# Shaping a minibinder against a BON domain-containing protein

Our target is a BON domain-containing protein from Gammaproteobacteria, possibly just one domain of it. Every structure here is a prediction, and every binding verdict is computed from those structures rather than measured.

Target sequence: MTHTHHQFFSAKRRAKTLIGLALVAMISACSSGVERRSLGTVIDDQTSEIRILDTLFDQPEFDERDHIKVETHNQTMLLAGEVSSAEKKALATRLASELKTVARVVNELAVMPAVETSGELSNSYITSKVNTRLLFSNPIEGSDTGRLKVITARRTVYLMGSVTRAEGEAVAEVVRRTRGVEKVVKVFDYIE

Starting binder: MSKLIREFLYQEMLQIAGIVLQIVKERVKESSDDDDDDDEKEREIEEVLDNIALILFIFQQLIQ

The binder has 64 residues and presents two helices to the target. Along the first, Lys3 forms salt bridges with target Glu49 and Glu71, while Leu14, Leu21 and Lys25 lie against the patch formed by target Leu135 and Phe136. The second follows the target helix from Phe136 back to Leu121. Each mutant is built from the best design so far, the incumbent, and judged against it.

## 1. Binder positions 10 and 21

Tyr10 hydrogen-bonds to target Asn131, and Leu21 rests against target Leu135 and Phe136. Do p.Tyr10Asp and p.Leu21Ile reduce affinity?

Yes, predicted affinity falls. Ile21 keeps the same neighbours and binder Phe8 picks up target Ile27, but Asp10 finds no lasting partner. Aspartate is probably too short to replace tyrosine's hydrogen bond, though either swap could contribute.

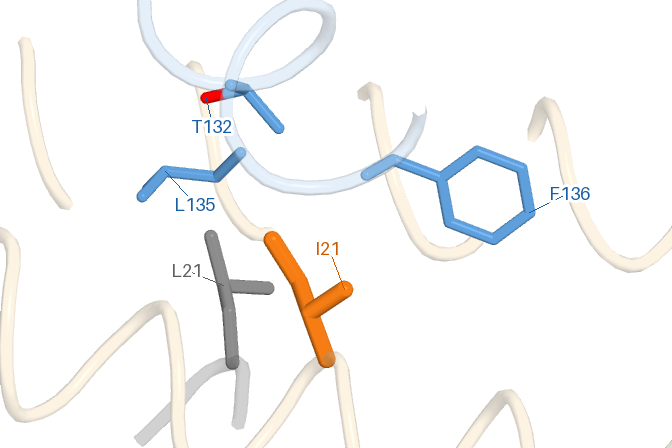
The p.Leu21Ile swap beside target Thr132, Leu135 and Phe136, with the old side chain gray, the new one orange and target residues blue. These views use one predicted model apiece and draw its polar contacts as dashes; the text goes by what most predictions agree on, which may be fewer bonds.

## 2. Binder positions 7 and 46

Glu7 sits near the like charge of target Glu71, and Glu46 forms a salt bridge with target Arg133. What's the verdict on p.Glu7Arg with p.Glu46Asp?

Unfavorable: much weaker predicted binding. Arg7 gains no stable contact. Asp46 keeps the bridge, but the binder shifts and Lys3 loses target Glu71. Removing an apparent repulsion evidently guarantees nothing.

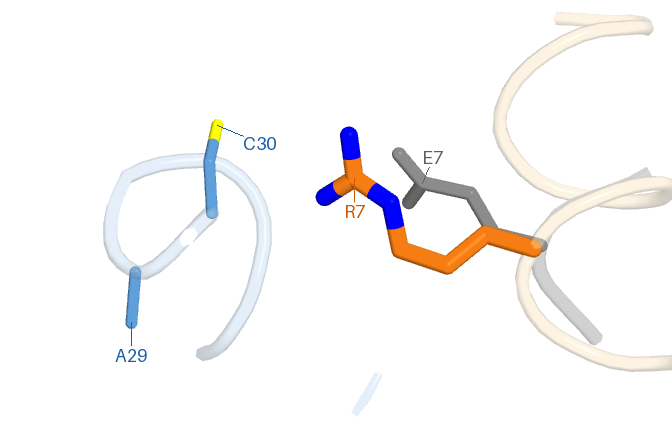
The p.Glu7Arg swap near target Ala29 and Cys30, with the old binder laid onto the new pose.

## 3. Binder positions 21 and 46

Leu21 covers target Leu135 and Phe136, while Glu46 pairs with target Arg133. After p.Leu21Glu and p.Glu46Gln, how well does the binder bind?

Far less well, by prediction, and no reliable pose emerges. Putting a charge against a greasy patch and neutralizing a salt bridge are both plausible causes.

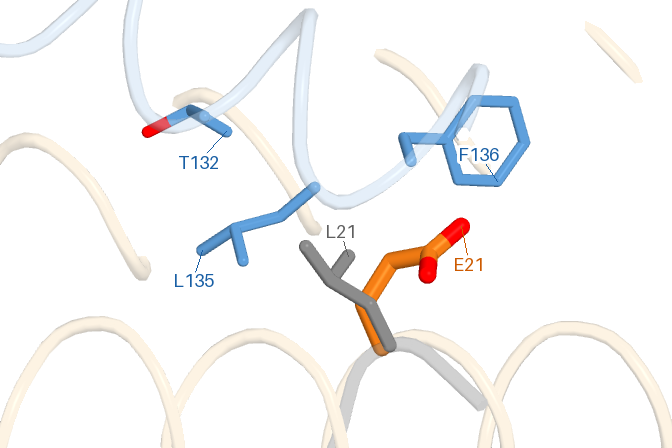
The p.Leu21Glu swap by target Thr132, Leu135 and Phe136, with the mutant laid onto the earlier pose.

## 4. Binder positions 14 and 25

Leu14 meets target Leu135. Lys25 lies along target Phe136 and hydrogen-bonds to its backbone. Would p.Leu14Ala with p.Lys25Arg make a stronger or weaker binder?

Much weaker, in the model. Ala14 only grazes target Leu135 and Phe136, and Arg25 loses the hydrogen bond. The binder shifts, gaining contacts elsewhere but breaking the Lys3 bridges. Alanine likely offers too little surface, and arginine may not reproduce lysine's geometry.

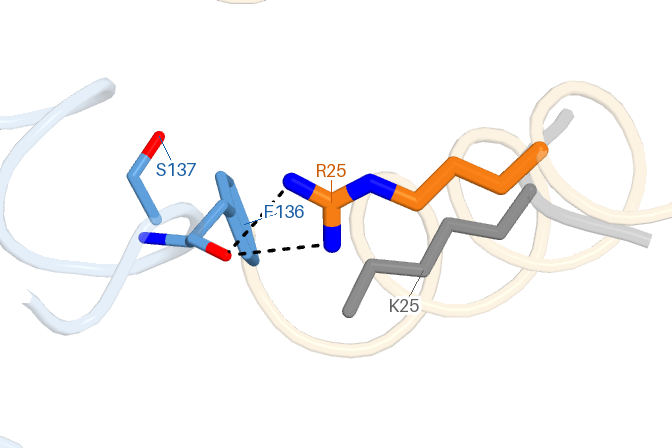
The p.Lys25Arg swap near target Phe136 and Ser137, with the old binder laid onto the new pose.

## 5. Binder positions 15 and 49

Gln15 touches target Ser31 and Ser32, and Leu49 nestles among target Thr132, Arg133 and Phe136. Do p.Gln15Lys and p.Leu49Met lower affinity?

No, predicted affinity rises, and this mutant becomes the incumbent. Lys15 merely brushes target Cys30, Asp144 and Thr145, while Met49 keeps leucine's partners. Flexible, unbranched methionine may fit them better, but we cannot separate the two swaps.

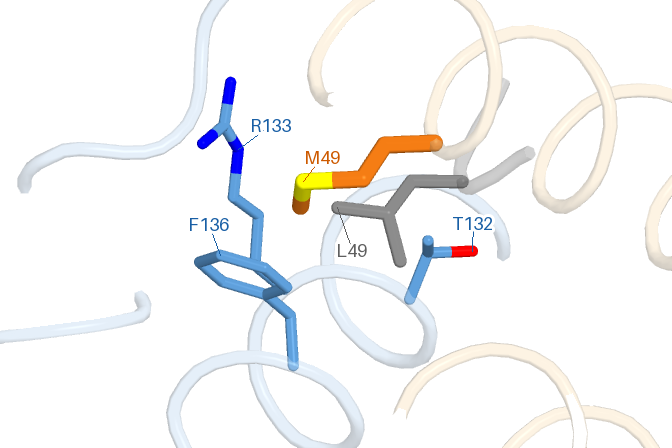
The p.Leu49Met swap among target Thr132, Arg133 and Phe136.

## 6. Binder positions 49 and 53

Met49 contacts target Thr132, Arg133 and Phe136, and Ala53 sits against target Lys129. How should we judge p.Met49Trp with p.Ala53Leu?

Unfavorably: predicted binding drops sharply, with no trustworthy placement. Both swaps add bulk on the same helical face, probably more than the interface can hold.

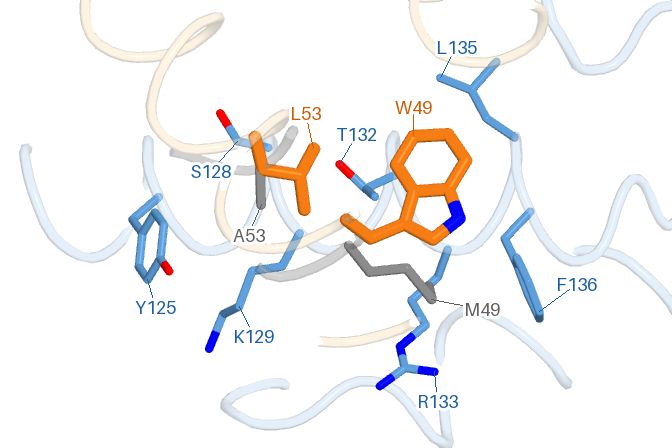
The p.Met49Trp and p.Ala53Leu swaps by target Lys129, Thr132, Arg133 and Phe136, with the mutant laid onto the earlier pose.

## 7. Binder positions 18 and 46

Gly18 just reaches target Leu135, and Glu46 bridges to target Arg133. How does the binder fare after p.Gly18Gln and p.Glu46Met?

It is predicted to bind far less well. Gln18 now presses against target Leu135, but uncharged Met46 only skims target Arg133. The lost bridge may hurt, and the new contact may really be crowding.

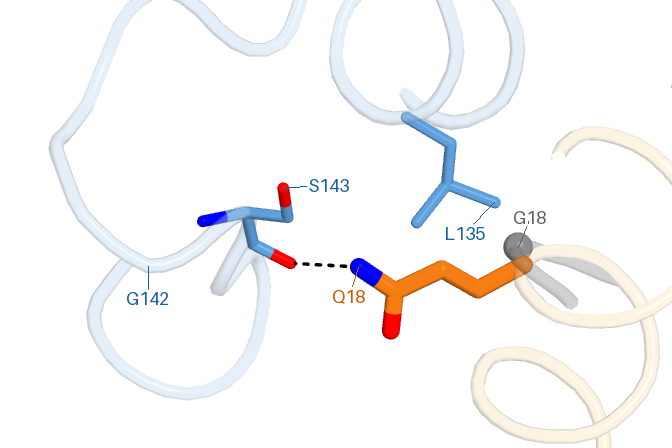
The p.Gly18Gln swap near target Leu135, Gly142 and Ser143.

## 8. Binder positions 49 and 57

Met49 lies by target Thr132, Arg133 and Phe136. Phe57 leans on target Leu121, Ser124 and Tyr125. With p.Met49Lys and p.Phe57Trp, is the binder stronger or weaker?

Much weaker, as computed. Both keep their neighbours, and Trp57 even adds a hydrogen bond to target Ser124. But Lys49 brings a positive charge beside target Arg133, a likely penalty that leaves tryptophan's own effect unclear.

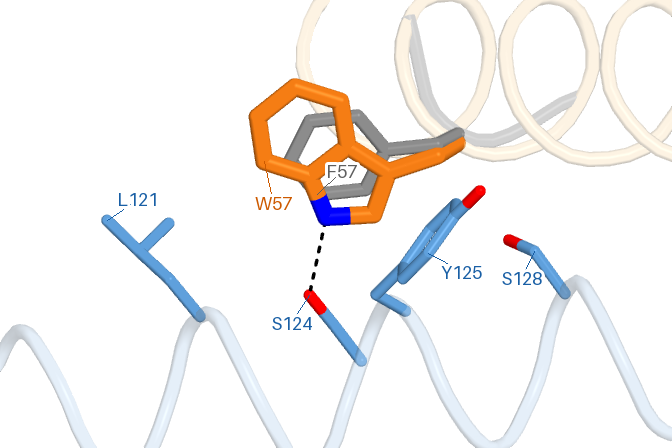
The p.Phe57Trp swap by target Leu121, Ser124, Tyr125 and Ser128, with the old binder laid onto the new pose.

## 9. Binder positions 10 and 18

Tyr10 hydrogen-bonds to target Asn131, and Gly18 lightly touches target Leu135. Do p.Tyr10Leu and p.Gly18Leu cost affinity?

Yes, predicted affinity falls steeply. Leu10 has no hydroxyl and holds no contact, while Leu18 lies against target Leu135. Even a hydrophobic pairing may be unwelcome where glycine allowed a close approach.

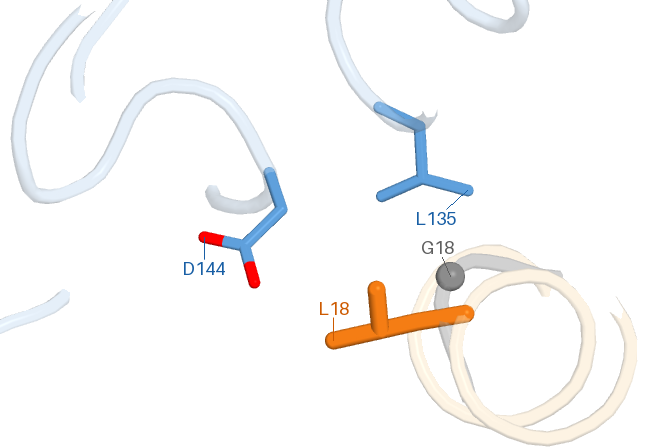
The p.Gly18Leu swap near target Leu135 and Asp144.

## 10. Binder positions 14 and 18

Leu14 now only brushes target Asn131, Leu135 and Asp144, and Gly18 skims target Leu135. What's the verdict on p.Leu14Phe with p.Gly18Gln?

Unfavorable: weaker modelled binding. Phe14 meets target Asn131 and Leu135 more fully, and Gln18 meets that leucine too, yet Tyr10 loses its hydrogen bond. The added bulk may push the first helix out of position.

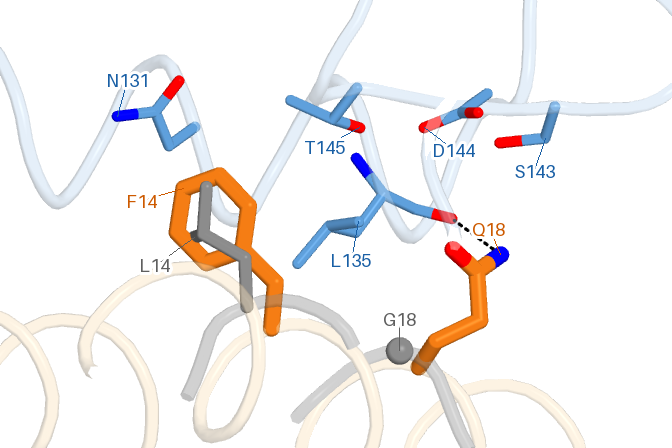
The p.Leu14Phe and p.Gly18Gln swaps near target Asn131, Leu135 and Asp144.

## 11. Binder positions 7 and 8

Glu7 now hydrogen-bonds to target Gln46 while staying near target Glu71, and Phe8 has no regular partner. After p.Glu7His and p.Phe8Tyr, how good is binding?

Predicted to be poorer. Tyr8 reaches target Ala25 and Ala29, but His7 loses touch with the target. The new packing may not repay the missing hydrogen bond.

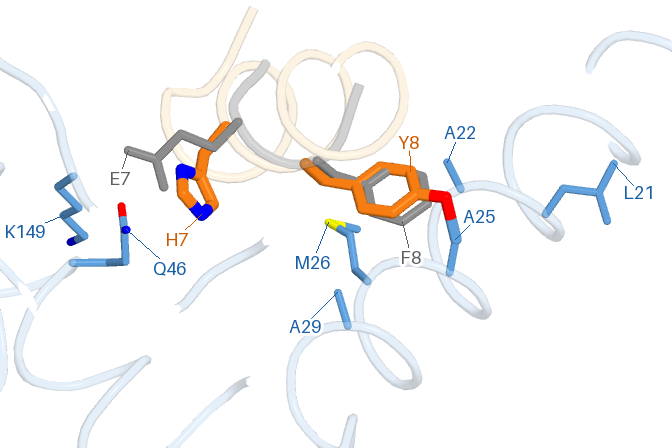
The p.Phe8Tyr and p.Glu7His swaps near target Ala25, Ala29 and Gln46.

## 12. Binder positions 46 and 57

Glu46 pairs with target Arg133. Phe57 covers target Leu121, Ser124 and Tyr125, with a backbone hydrogen bond to target Ser128. Do p.Glu46Asp and p.Phe57Lys yield a stronger or weaker binder?

A far weaker one is predicted, in a different pose. Asp46 has no partner, and Lys57 bridges to target Glu116 beside Thr117. Losing the aromatic ring probably helps unseat the second helix.

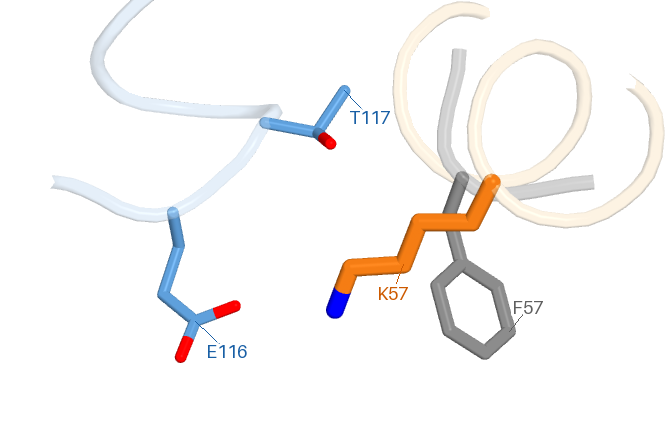
The p.Phe57Lys swap by target Glu116 and Thr117, with the old binder laid onto the new pose.

## 13. Binder positions 4 and 44

Leu4 rests on target Gln46, while Glu44 makes no consistent contact. Do p.Leu4Phe and p.Glu44Leu reduce affinity?

No, predicted affinity holds about steady, and the incumbent stays. Phe4 keeps the same partner and Leu44 gains none. The pose shifts, letting binder Gln22 hydrogen-bond to the backbone of target Leu135. Position 4 appears to tolerate different shapes.

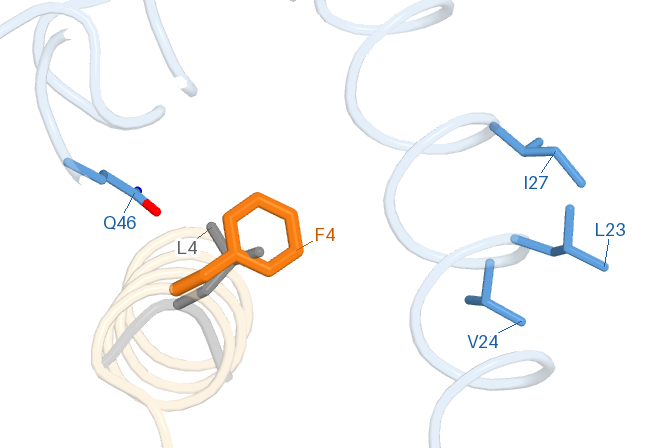
The p.Leu4Phe swap near target Leu23, Val24, Ile27 and Gln46.

## 14. Binder positions 4 and 52

Leu4 touches target Gln46, and Ile52 touches target Thr132. What do we make of p.Leu4Pro with p.Ile52Thr?

Favorable: predicted binding strengthens, giving a new incumbent that carries both swaps. Each keeps its old partner, so the contacts do not explain the gain. Proline is often tolerated in a helix's first turn, and a smaller, more polar threonine may suit target Thr132.

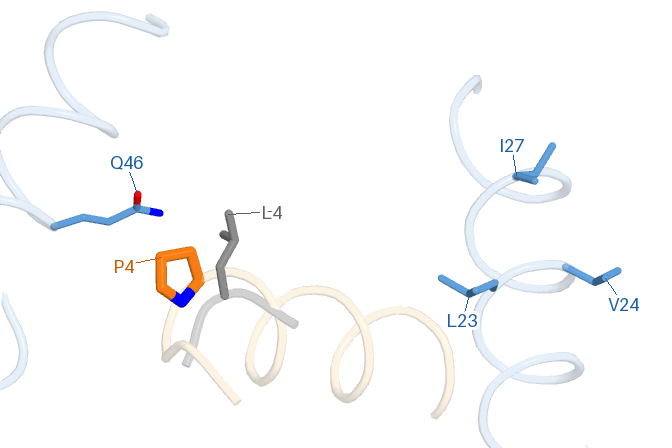
The p.Leu4Pro swap near target Leu23, Val24, Ile27 and Gln46.

## 15. Binder positions 33 and 62

Neither Asp33 nor Leu62 stays in contact with the target. After p.Asp33Glu and p.Leu62Ala, how well does the binder bind?

About as well as before, by prediction, so neither swap is kept. The replacements also lack partners, which likely explains the indifference.

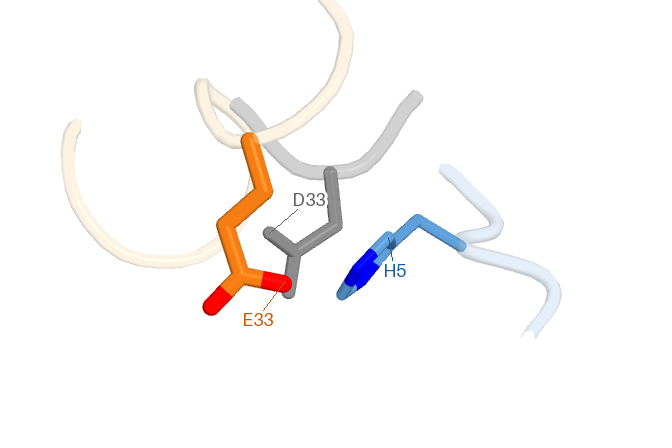
The p.Asp33Glu swap and target His5, with the old binder laid onto the new pose.

## 16. Binder positions 7 and 21

Glu7 lies near target Glu49 and Glu71, and Leu21 against target Leu135 and Phe136. Would you call the mutant with p.Glu7Asn and p.Leu21Met stronger or weaker?

Weaker, in the prediction. Asn7 holds no contact, and Met21 keeps leucine's neighbours. Leucine's exact shape may matter, but the contacts give no clear explanation, especially as an apparent repulsion is gone.

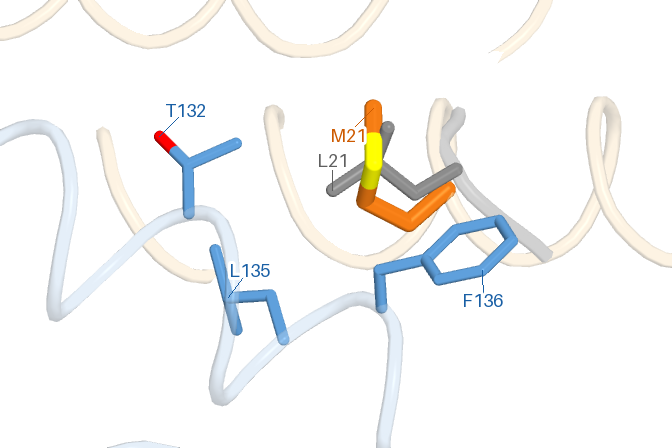
The p.Leu21Met swap beside target Thr132, Leu135 and Phe136.

## 17. Binder positions 32 and 36

Ser32, late in the first helix, and Asp36, in the loop, have no lasting target partners. Do p.Ser32Tyr and p.Asp36Gly weaken affinity?

No, computed affinity is essentially unchanged, and the incumbent stands. Neither new residue engages the target, so this turn seems to lie outside the interface.

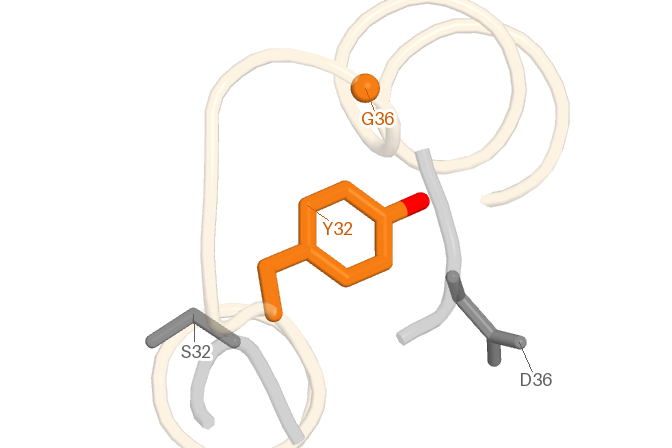
The p.Ser32Tyr and p.Asp36Gly swaps, with no target residue close enough to draw.

## 18. Binder positions 21 and 53

Leu21 meets target Leu135 and Phe136. Ala53 sits against target Lys129, with a backbone hydrogen bond to target Thr132. What's the verdict on p.Leu21Val with p.Ala53Tyr?

Unfavorable: much weaker predicted binding. Val21 keeps its neighbours, Tyr53 spreads over target Lys129 and Thr132, and binder Val48 reaches target Phe136. However, Glu46 and Met49 both lose target Arg133, suggesting that the large ring pries the helices apart.

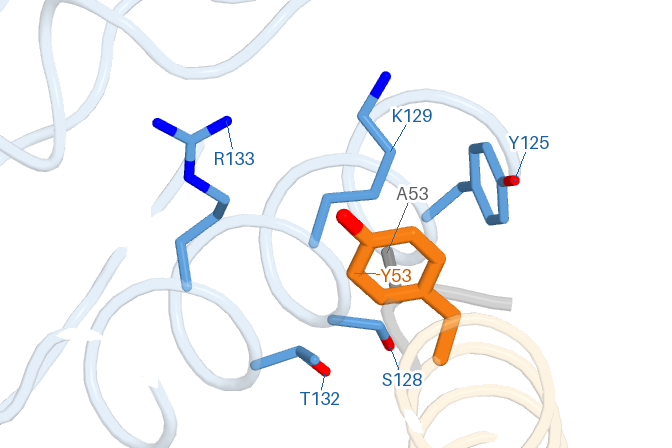
The p.Ala53Tyr swap among target Tyr125, Ser128, Lys129, Thr132 and Arg133.

## What does this target want?

The best design is mutant 14, carrying p.Leu4Pro, p.Gln15Lys, p.Leu49Met and p.Ile52Thr. It is predicted to bind better than the start, with a confidently modelled interface.

Final binder: MSKPIREFLYQEMLKIAGIVLQIVKERVKESSDDDDDDDEKEREIEEVMDNTALILFIFQQLIQ

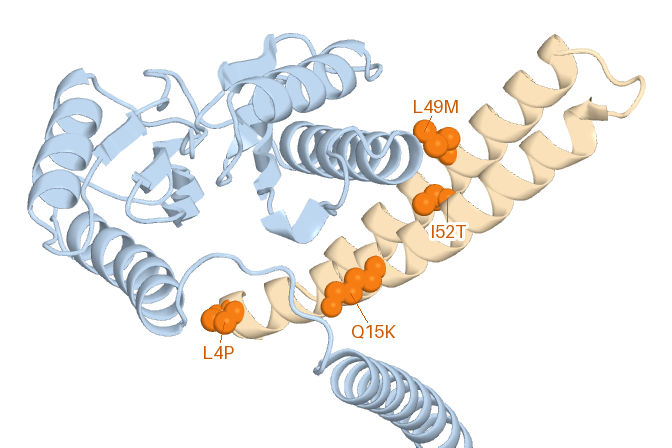
The final complex, with the target pale blue, the binder pale orange and side chains that differ from the start as orange spheres.

Because swaps always come in pairs, each preference is an inference. The predictions favor hydrophobic cover around target Leu135 and Phe136, supplied by binder Leu21, Ile45 and a flexible, uncharged Met49. They also favor an aromatic ring, Phe57, against target Leu121 and Tyr125, and a medium-sized Leu14 near target Asn131.

Around that core, they favor keeping the binder's polar anchors: Glu46 to target Arg133, Tyr10 to target Asn131, Lys25 to the backbone of target Phe136, and Lys3 to target Glu49 and Glu71. Binder Gly18 and Ala53 seem best left small, and Thr52 is accommodated beside target Thr132. Glu7 looks badly placed, yet every mutant replacing it is predicted to do worse.

The predictions argue against charge at binder positions 21 and 57, a positive charge or a large ring at 49, and bulk at 18 or 53. They leave freedom at position 4 and at the noncontacting positions 32, 33, 36, 44 and 62.